# Mutating a minibinder against LipM

The target is octanoyltransferase LipM from unclassified Actinomycetota.

Target sequence: MSTVKVLPDLRAGGGAQMALDAGLLATTAEVIARRYTWTPPALSIGRFQDLPLAPGLPFAVVRRPTGGRAVLHGEAFEWSFAVAFPPGVPTSGPRASVDIGGAYGLVAGAFAVALEELGLTLDGHGEVPYQRSALCFAGALRYDICSHGQKVVAIAQARRGGRTLVHGSFLMQRPPEELTRAVEALVGEPWEGGGLADAGVLLAPETIWSATLRKLEAGLRRFAAGREDGGAPGAAGEGRSDG

Starting binder: MSEEFKEAFEQLKEYIKKYFGKSESNPKPFKEFLKEVLYYLKYYYGISDDDIDDFYLDFLLSF

Structure prediction before any mutation:
């Protein structure tokens, strides 16, 4: 349980990418992590999100197995990741490194620690007013990772049959204007995400991902060690997706 | 049948074969994984049940 199976990167369309994530959520027997990029560009929408779709969009539209709001994807401006957890993965851990608990907290914490070690100054997670927005990067939520006022990682999770999928998008830079204008027209809101580039730091995606995976494995080892000392595992919940 | 589905299926077929291939220990989880992947693609691309069954069998026979 303390080992992460890392799949090779995959460059593919959103249909293929979401099919893989859905399959992992449904069936994984081990902790599996993957990084992927989207080509052609796509807008992912949350499992329960409804948007008025029109023909002629400059991107495909796909529905995620996770909840949440729309995210614009494309290899020129972001990369995506997924970590799938089998049944019985610990849901709580030591306060210092996995304080936020659960699969979501292990992944978000791994990104936060890795980015700080790579020299990115993260904003303290203060109260961010909830905003009803069709765009995932328009506001920050608990465990959102921000630097210099820019949300750089958006994460969603879903649970199914005791398994958990945590997947997300790392926004490297502002997307091409043609794409952001189409999204703005679709959702009726201005685009506001500039990603890591607007936070003033240039890090390679591979560097960030490698560091994050090391922190994720360390977090899993600490959680497993604490669980062996702490008694019976918590009850696994029924599958339910949350954004 | 859409060309987009065929392209997605071929990309996934090669990736899945290489990194998820039939397990030396237990093929049942692999078959369930493939069914879930194809179920998602069925919905996304609007593929009939008969066509999906043909692709599932084709995939299994290619191992």
């Amino acid at each position: 349980m303390s080992t992460v199976k890392v799949l090779p990167d995959l460059r593919a369309g959103g249909g293929a990418q979401m099919a893989l994530d859905a399959g992992l959520l449904a069936t994984t027997a081990e902790v599996i992590a993957r990084r992927y990029t989207w080509t052609p560009p796509a807008l992912s929408i949350g499992r329960f999100q409804d948007l008025p779709l029109a023909p002629g969009l400059p991107f495909a539209v796909v529905r995620r197995p996770t909840g949440g709001r729309a995210v614009l994807h494309g290899e020129a401006f972001e990369w995506s990741f997924a970590v799938a957890f089998p049944p019985g993965v610990p849901t709580s851990g030591p306060r210092a490194s996995v304080d936020i608990g659960g699969a979501y907290g292990l992944v978000a914490g791994a990104f936060a620690v890795a980015l700080e070690e790579l020299g990115l100054t993260l904003d303290g997670h203060g109260e961010v007013p909830y905003q009803r927005s069709a765009l995932c990067f328009a506001g920050a939520l608990r465990y959102d990772i921000c630097s210099h006022g820019q949300k750089v990682v958006a994460i969603a999770q879903a649970r199914r049959g005791g398994r958990t999928l945590v997947h997300g998008s790392f926004l490297m830079q502002r997307p091409p204007e043609e794409l952001t204008r189409a999204v703005e027209a679709l959702v009726g809101e201005p685009w506001e995400g500039g990603g890591l580039a607007d936070a003033g730091v240039l890090l390679a995606p591979e560097t960030i991902w490698s560091a994050t995976l090391r922190k994720l494995e360390a977090g899993l080892r600490r959680f497993a060690a604490g669980r062996e000392d702490g008694g019976a595992p918590g009850a696994a919940g029924e599958g339910r997706s949350d954004g | 049948m859409s060309e987009e589905f065929k392209e997605a299926f071929e990309q996934l077929k090669e990736y899945i074969k290489k990194y998820f291939g039939k397990s030396e220990s237990n093929p049942k989880p692999f078959k369930e994984f493939l069914k879930e992947v194809l179920y998602y693609l069925k919905y996304y691309y609007g593929i009939s049940d008969d066509d999906i069954d043909d692709f599932y069998l084709d995939f299994l026979l290619s191992f």

Nothing here is measured: every structure and every effect on binding is a computed prediction.

## Round 1: Ile16→Thr + Tyr19→Phe + Glu36→Leu

Q: How do these mutations in the binder's first two helices fare?

A: The variant is predicted to bind far worse, and the starting design remains the incumbent. In it, Ile16 rests against target Leu20, Tyr19 against target Pro8, and Glu36 forms a salt bridge with target Arg160. Threonine is less hydrophobic and leucine cannot pair with a charge. Either could matter, but the variant cannot be placed reliably on the target.

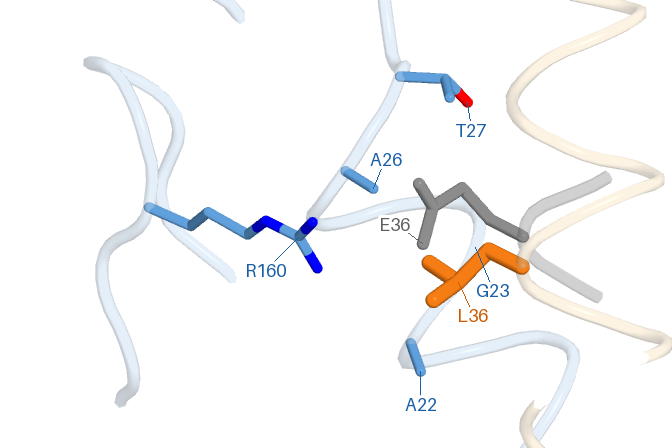
Glu36→Leu near target Ala26 and Arg160, with the old side chain gray, the new one orange and target residues blue. Dashes in these pictures mark polar contacts in a single prediction; the description keeps to bonds found in a majority of the models.

## Round 2: Leu12→Asn + Tyr15→Lys + Phe33→Tyr

Q: What happens when these three helical positions become more polar?

A: Predicted binding is far worse, with no trustworthy pose. The incumbent's Leu12, Tyr15 and Phe33 all meet target Leu20, and Tyr15 also hydrogen-bonds to the backbone of target Pro8. Burying polar groups means stripping away their water, so this hydrophobic cluster probably suffers.

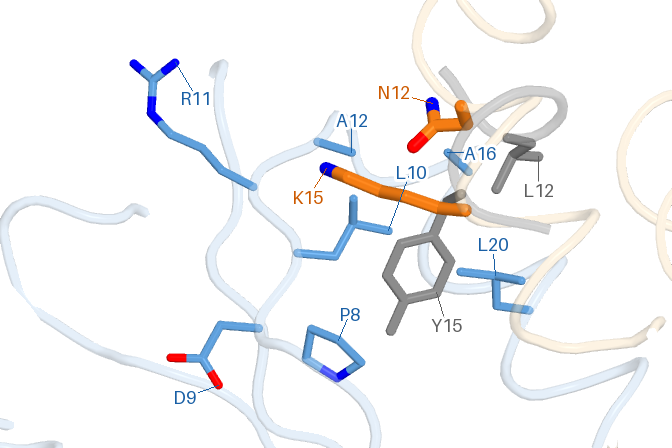
Tyr15→Lys and Leu12→Asn, overlaid on the incumbent's pose near target Pro8, Leu10, Ala16 and Leu20.

## Round 3: Tyr15→Ile + Glu32→Ser + Phe33→Glu

Q: What comes of replacing two aromatic rings and shifting a negative charge along helix 2?

A: This design is predicted to bind much worse, and its placement is uncertain. Isoleucine lacks the hydrogen-bonding hydroxyl of Tyr15, while Glu33 puts a charge where phenylalanine covers target Leu20, Gly23 and Leu24. Both seem likelier causes than losing Glu32, which only grazes target Thr27.

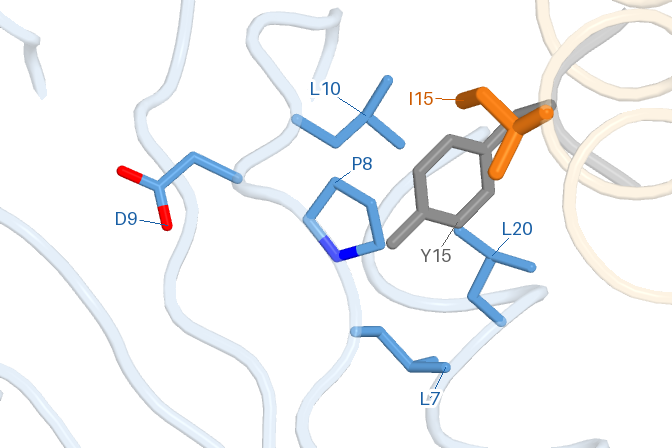
Tyr15→Ile, superimposed on the incumbent's pose beside target Leu7, Pro8, Leu10 and Leu20.

## Round 4: Phe33→Leu + Val37→Ile + Tyr45→Lys

Q: How does helix 2 respond to two hydrophobic swaps and a lysine?

A: The result is predicted to bind far worse. Leu33 keeps target Gly23 and Leu24 but loses Leu20, which Ile37 now reaches. Lys45 gives up tyrosine's faint touch on target Gly15. Elsewhere, binder Tyr44 loses its hydrogen bond to target Val61. New contacts, such as binder Phe20 with target Ile32, apparently do not compensate.

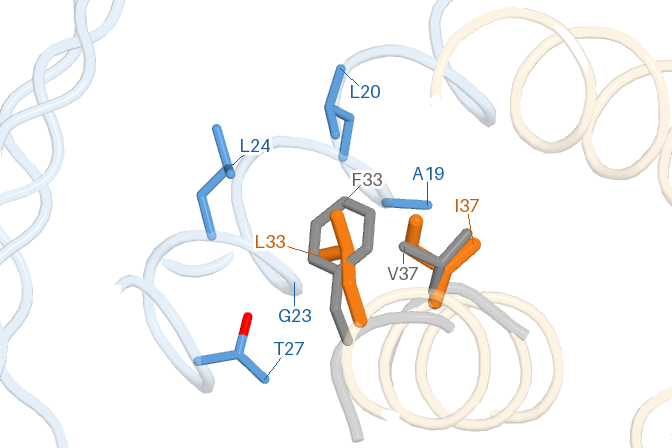
Phe33→Leu and Val37→Ile facing target Ala19, Leu20, Gly23 and Leu24.

## Round 5: Pro29→Ile + Val37→Ile + Asp51→Glu

Q: What do two isoleucines in helix 2 and a longer acid in helix 3 do?

A: The variant is predicted to bind better and becomes the incumbent, carrying all three mutations forward. With its extra carbon, Ile37 spans target Ala19 and Leu20, where valine meets only Ala19. Ile29 brushes target Thr27, and position 51 stays off the interface. Binder Glu32 and Tyr45 also settle against target Thr27 and Gly15, respectively.

Fuller packing may help, as may replacing a helical proline, but neither is tested alone. Val37→Ile also appears in round 4, so it does not guarantee a gain.

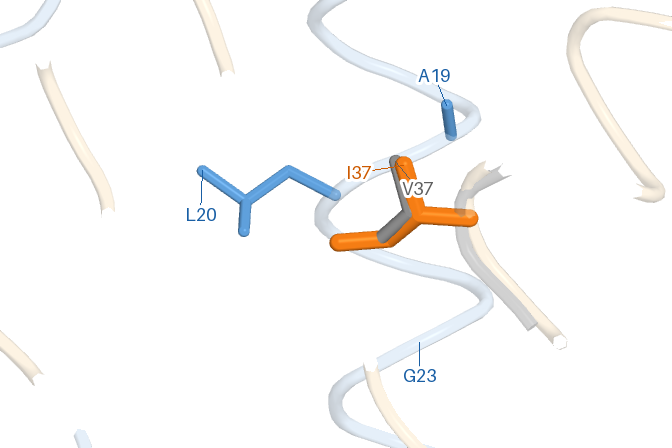
Val37→Ile beside target Ala19, Leu20 and Gly23.

## Round 6: Leu12→Asp + Phe33→His + Tyr44→Glu

Q: What is the effect of two acids and a histidine?

A: Binding is predicted to be far worse, and no dependable pose emerges. In the incumbent, Leu12 touches target Ala16, Phe33 lies along the target helix from Leu20 to Thr27, and Tyr44 meets target Gly15, Val61 and Val62. These largely nonpolar surfaces probably offer little to repay burying a charge.

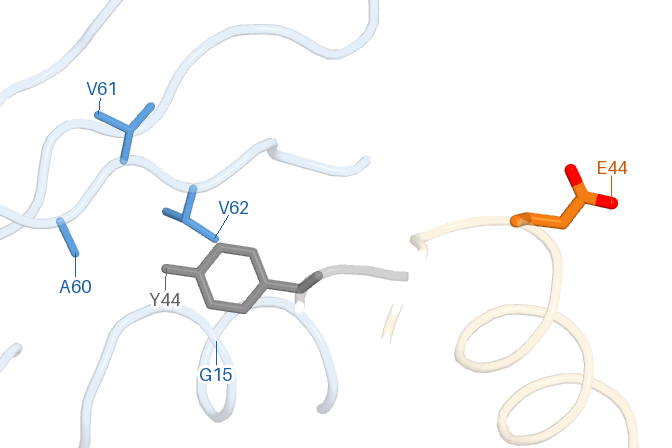
Tyr44→Glu, overlaid on the incumbent's pose near target Gly15, Val61 and Val62.

## Round 7: Leu12→Phe + Tyr40→Gln

Q: What if helix 1 gains a ring and helix 2 gives one up?

A: The pair is predicted to bind much worse. Phe12 adds contact with target Leu20, but Gln40 retains only target Ala19. Tyr40 also covers target Gly15, Met18, Ala22 and Val62 and hydrogen-bonds to the Arg63 backbone. Binder Tyr44 loses its backbone bond too. Removing the broad Tyr40 ring is a plausible cause, though Phe12 may contribute.

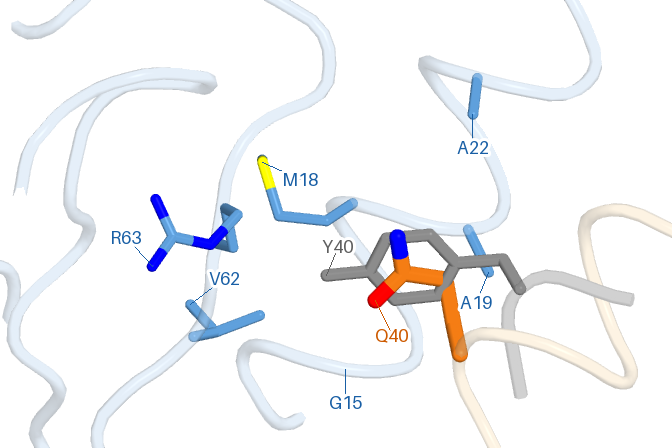
Tyr40→Gln among target Gly15, Met18, Ala19, Ala22, Val62 and Arg63.

## Round 8: Leu12→Gln + Glu32→Arg + Glu36→Gln

Q: How does a more positive helix 2 combine with a polar position 12?

A: It is predicted to bind far worse, without a reliable placement. Neutral Gln36 cannot keep the salt bridge to target Arg160, and Arg32, replacing a glutamate against target Thr27, might be repelled by nearby target arginines. Losing leucine against target Ala16 could also be responsible.

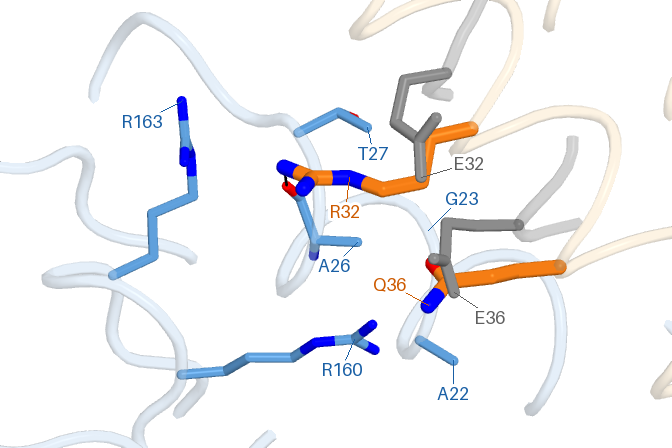
Glu36→Gln and Glu32→Arg with target Ala26, Thr27, Arg160 and Arg163.

## Round 9: Tyr19→His + Tyr44→Gln

Q: What follows when two tyrosines become smaller polar residues?

A: This variant is predicted to bind better, and both mutations enter the incumbent. His19 keeps the contact with target Pro8. Gln44 gives up some packing but still touches target Val62, and hydrogen-bonds to the target backbone at Arg63 as well as Val61. An amide can both donate and accept hydrogen bonds, which may suit this strand.

In helix 1, Ala8 gains contact with target Gly15, Gln11 bonds to the backbone of target Gly13, and Tyr15 closes onto target Pro8. The credit cannot be divided between the mutations.

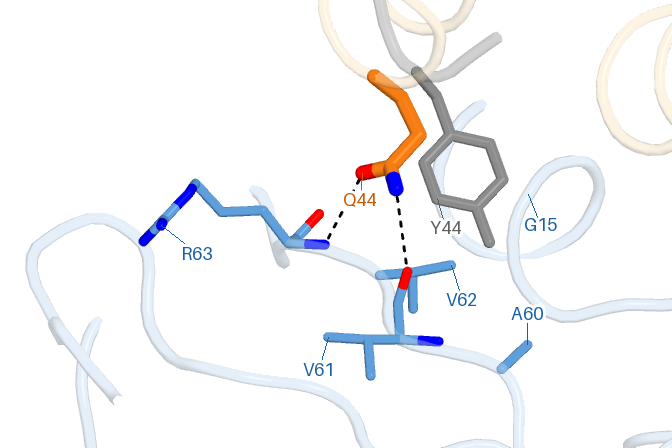
Tyr44→Gln alongside target Val61, Val62 and Arg63.

## Round 10: Gln11→Glu + Ser25→Lys

Q: What do new charges in helix 1 and the following loop bring?

A: Predicted binding is about the same, so the incumbent stays. Glu11 preserves glutamine's contact with target Ala12 and its bond to the Gly13 backbone, presumably because both can accept a hydrogen bond. Position 25 has no lasting contact in either form.

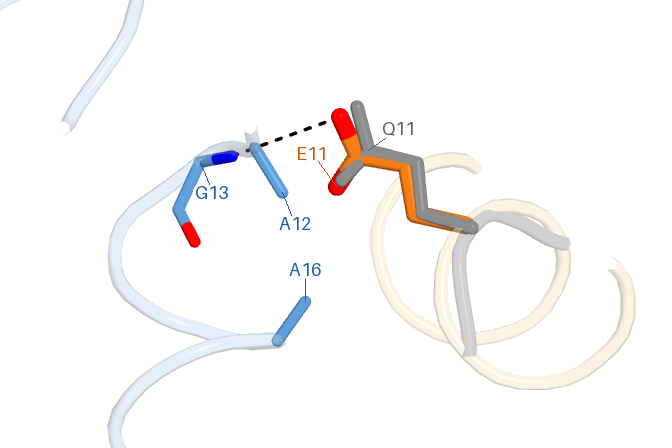
Gln11→Glu near target Ala12, Gly13 and Ala16.

## Round 11: Glu7→Gln + Ala8→Ser + Leu57→Asn

Q: How do neutral polar residues fare at these sites in helices 1 and 3?

A: The variant is predicted to bind about as well and is not kept. Ser8 fits against target Gly15 and Ala16 as alanine does, adding a hydrogen bond to the Ala16 backbone. That bond may merely repay the hydroxyl's lost water. Positions 7 and 57 remain clear of the target.

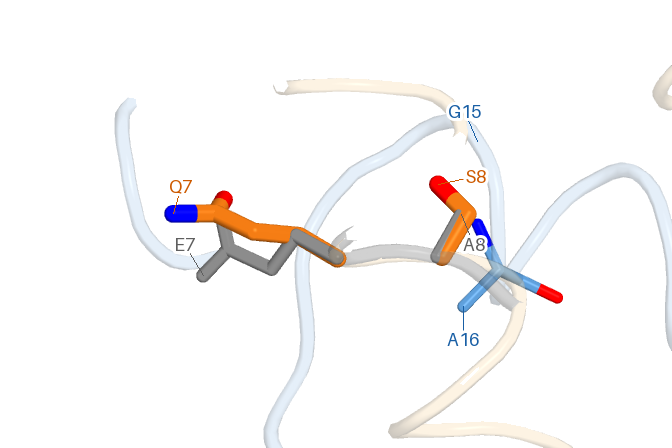
Ala8→Ser and Glu7→Gln with target Gly15 and Ala16.

## Round 12: Ala8→Lys + Phe20→Leu + Leu41→Ala

Q: What if one side chain grows while two shrink?

A: The design is predicted to bind far worse and has no credible pose. Lysine may crowd target Gly15 and Ala16, where Ala8 sits. The other mutations trim hydrophobic side chains: Phe20 reaches from the loop to target Leu7, and Leu41 from helix 2 to target Ala19.

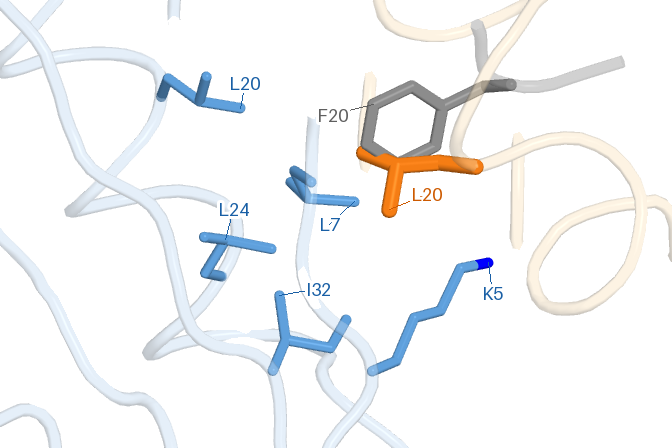
Phe20→Leu near target Leu7, Leu20, Leu24 and Ile32.

## Round 13: Glu10→Lys + Ile52→Leu

Q: What results from a charge reversal in helix 1 and an isomer swap in helix 3?

A: Predicted binding is essentially unchanged, and the incumbent stands. Neither position engages the target steadily before or after, which probably explains the tolerance.

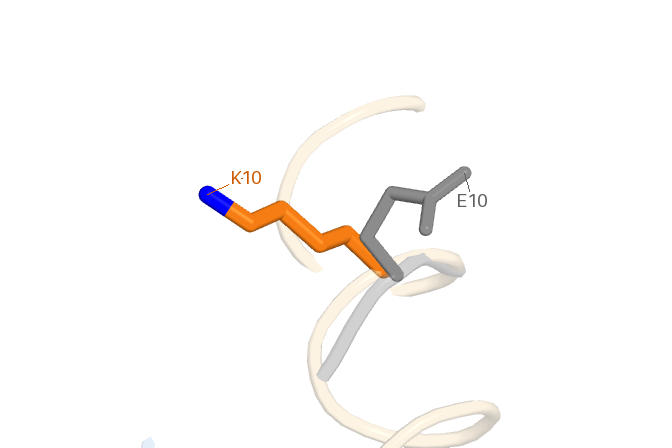
Glu10→Lys, with no target residue near enough to draw.

## Round 14: Ala8→Leu + Tyr45→Arg

Q: How about a leucine in helix 1 with an arginine in helix 2?

A: The combination is predicted to bind much worse, leaving its pose unresolved. Ala8 and Tyr45 both adjoin target Gly15, whose lack of a side chain allows a close approach. Leucine may be too bulky there, or arginine a poor substitute for the ring.

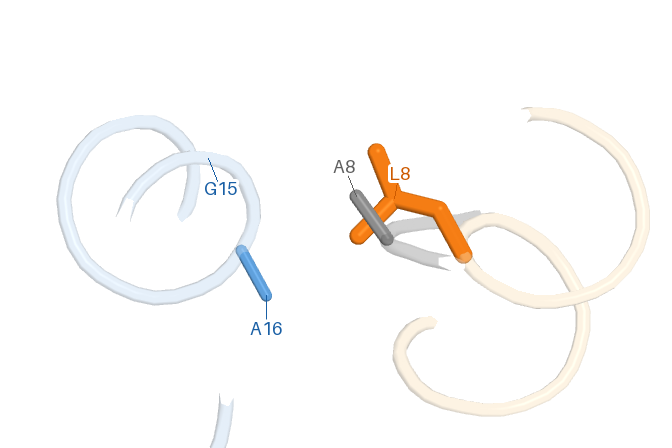
Ala8→Leu beside target Gly15 and Ala16.

## Round 15: Ala8→Gly + Leu12→Asn + Phe33→Tyr

Q: What do glycine and asparagine in helix 1 do alongside an added hydroxyl in helix 2?

A: Far worse binding is predicted, with no convincing placement. Gly8 and Asn12 reduce the nonpolar surface available to target Ala16, and glycine can loosen a helix. Tyr33 adds polarity to the ring facing target Leu20 and Leu24. Round 2 shares the latter two mutations, casting suspicion on them without separating them.

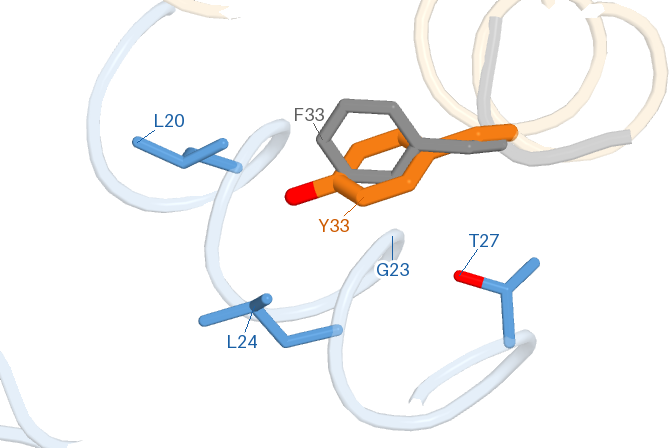
Phe33→Tyr facing target Leu20, Gly23, Leu24 and Thr27.

## The final design: Tyr19→His + Pro29→Ile + Val37→Ile + Tyr44→Gln + Asp51→Glu

The incumbent from round 9 is the best overall and is predicted to bind far better than the start.

Final binder: MSEEFKEAFEQLKEYIKKHFGKSESNPKIFKEFLKEILYYLKYQYGISDDEIDDFYLDFLLSF

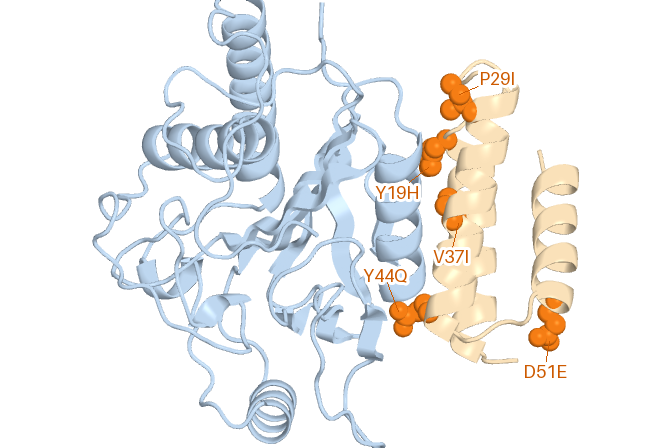
The final complex, with the target pale blue, the binder pale orange and the mutated side chains as orange spheres.

## What LipM wants from a binder

The predictions favor hydrophobic cover for the target helix from Gly15 to Thr27, supplied by binder Leu12, Ile37 and Leu41 and the rings of Tyr15, Phe33 and Tyr40. Position 8 appears to need a small residue, alanine or serine.

Around that core, they favor hydrogen bonds to the target backbone from Tyr15, Tyr40, Gln44 and either glutamine or glutamate at 11, plus an acid at 36 facing target Arg160.

They argue against polar replacements at binder positions 12 and 33, bulk at 8, and losing Tyr15, Tyr40 or the Glu36 charge. Because every round combines mutations, these preferences for individual positions remain inferences.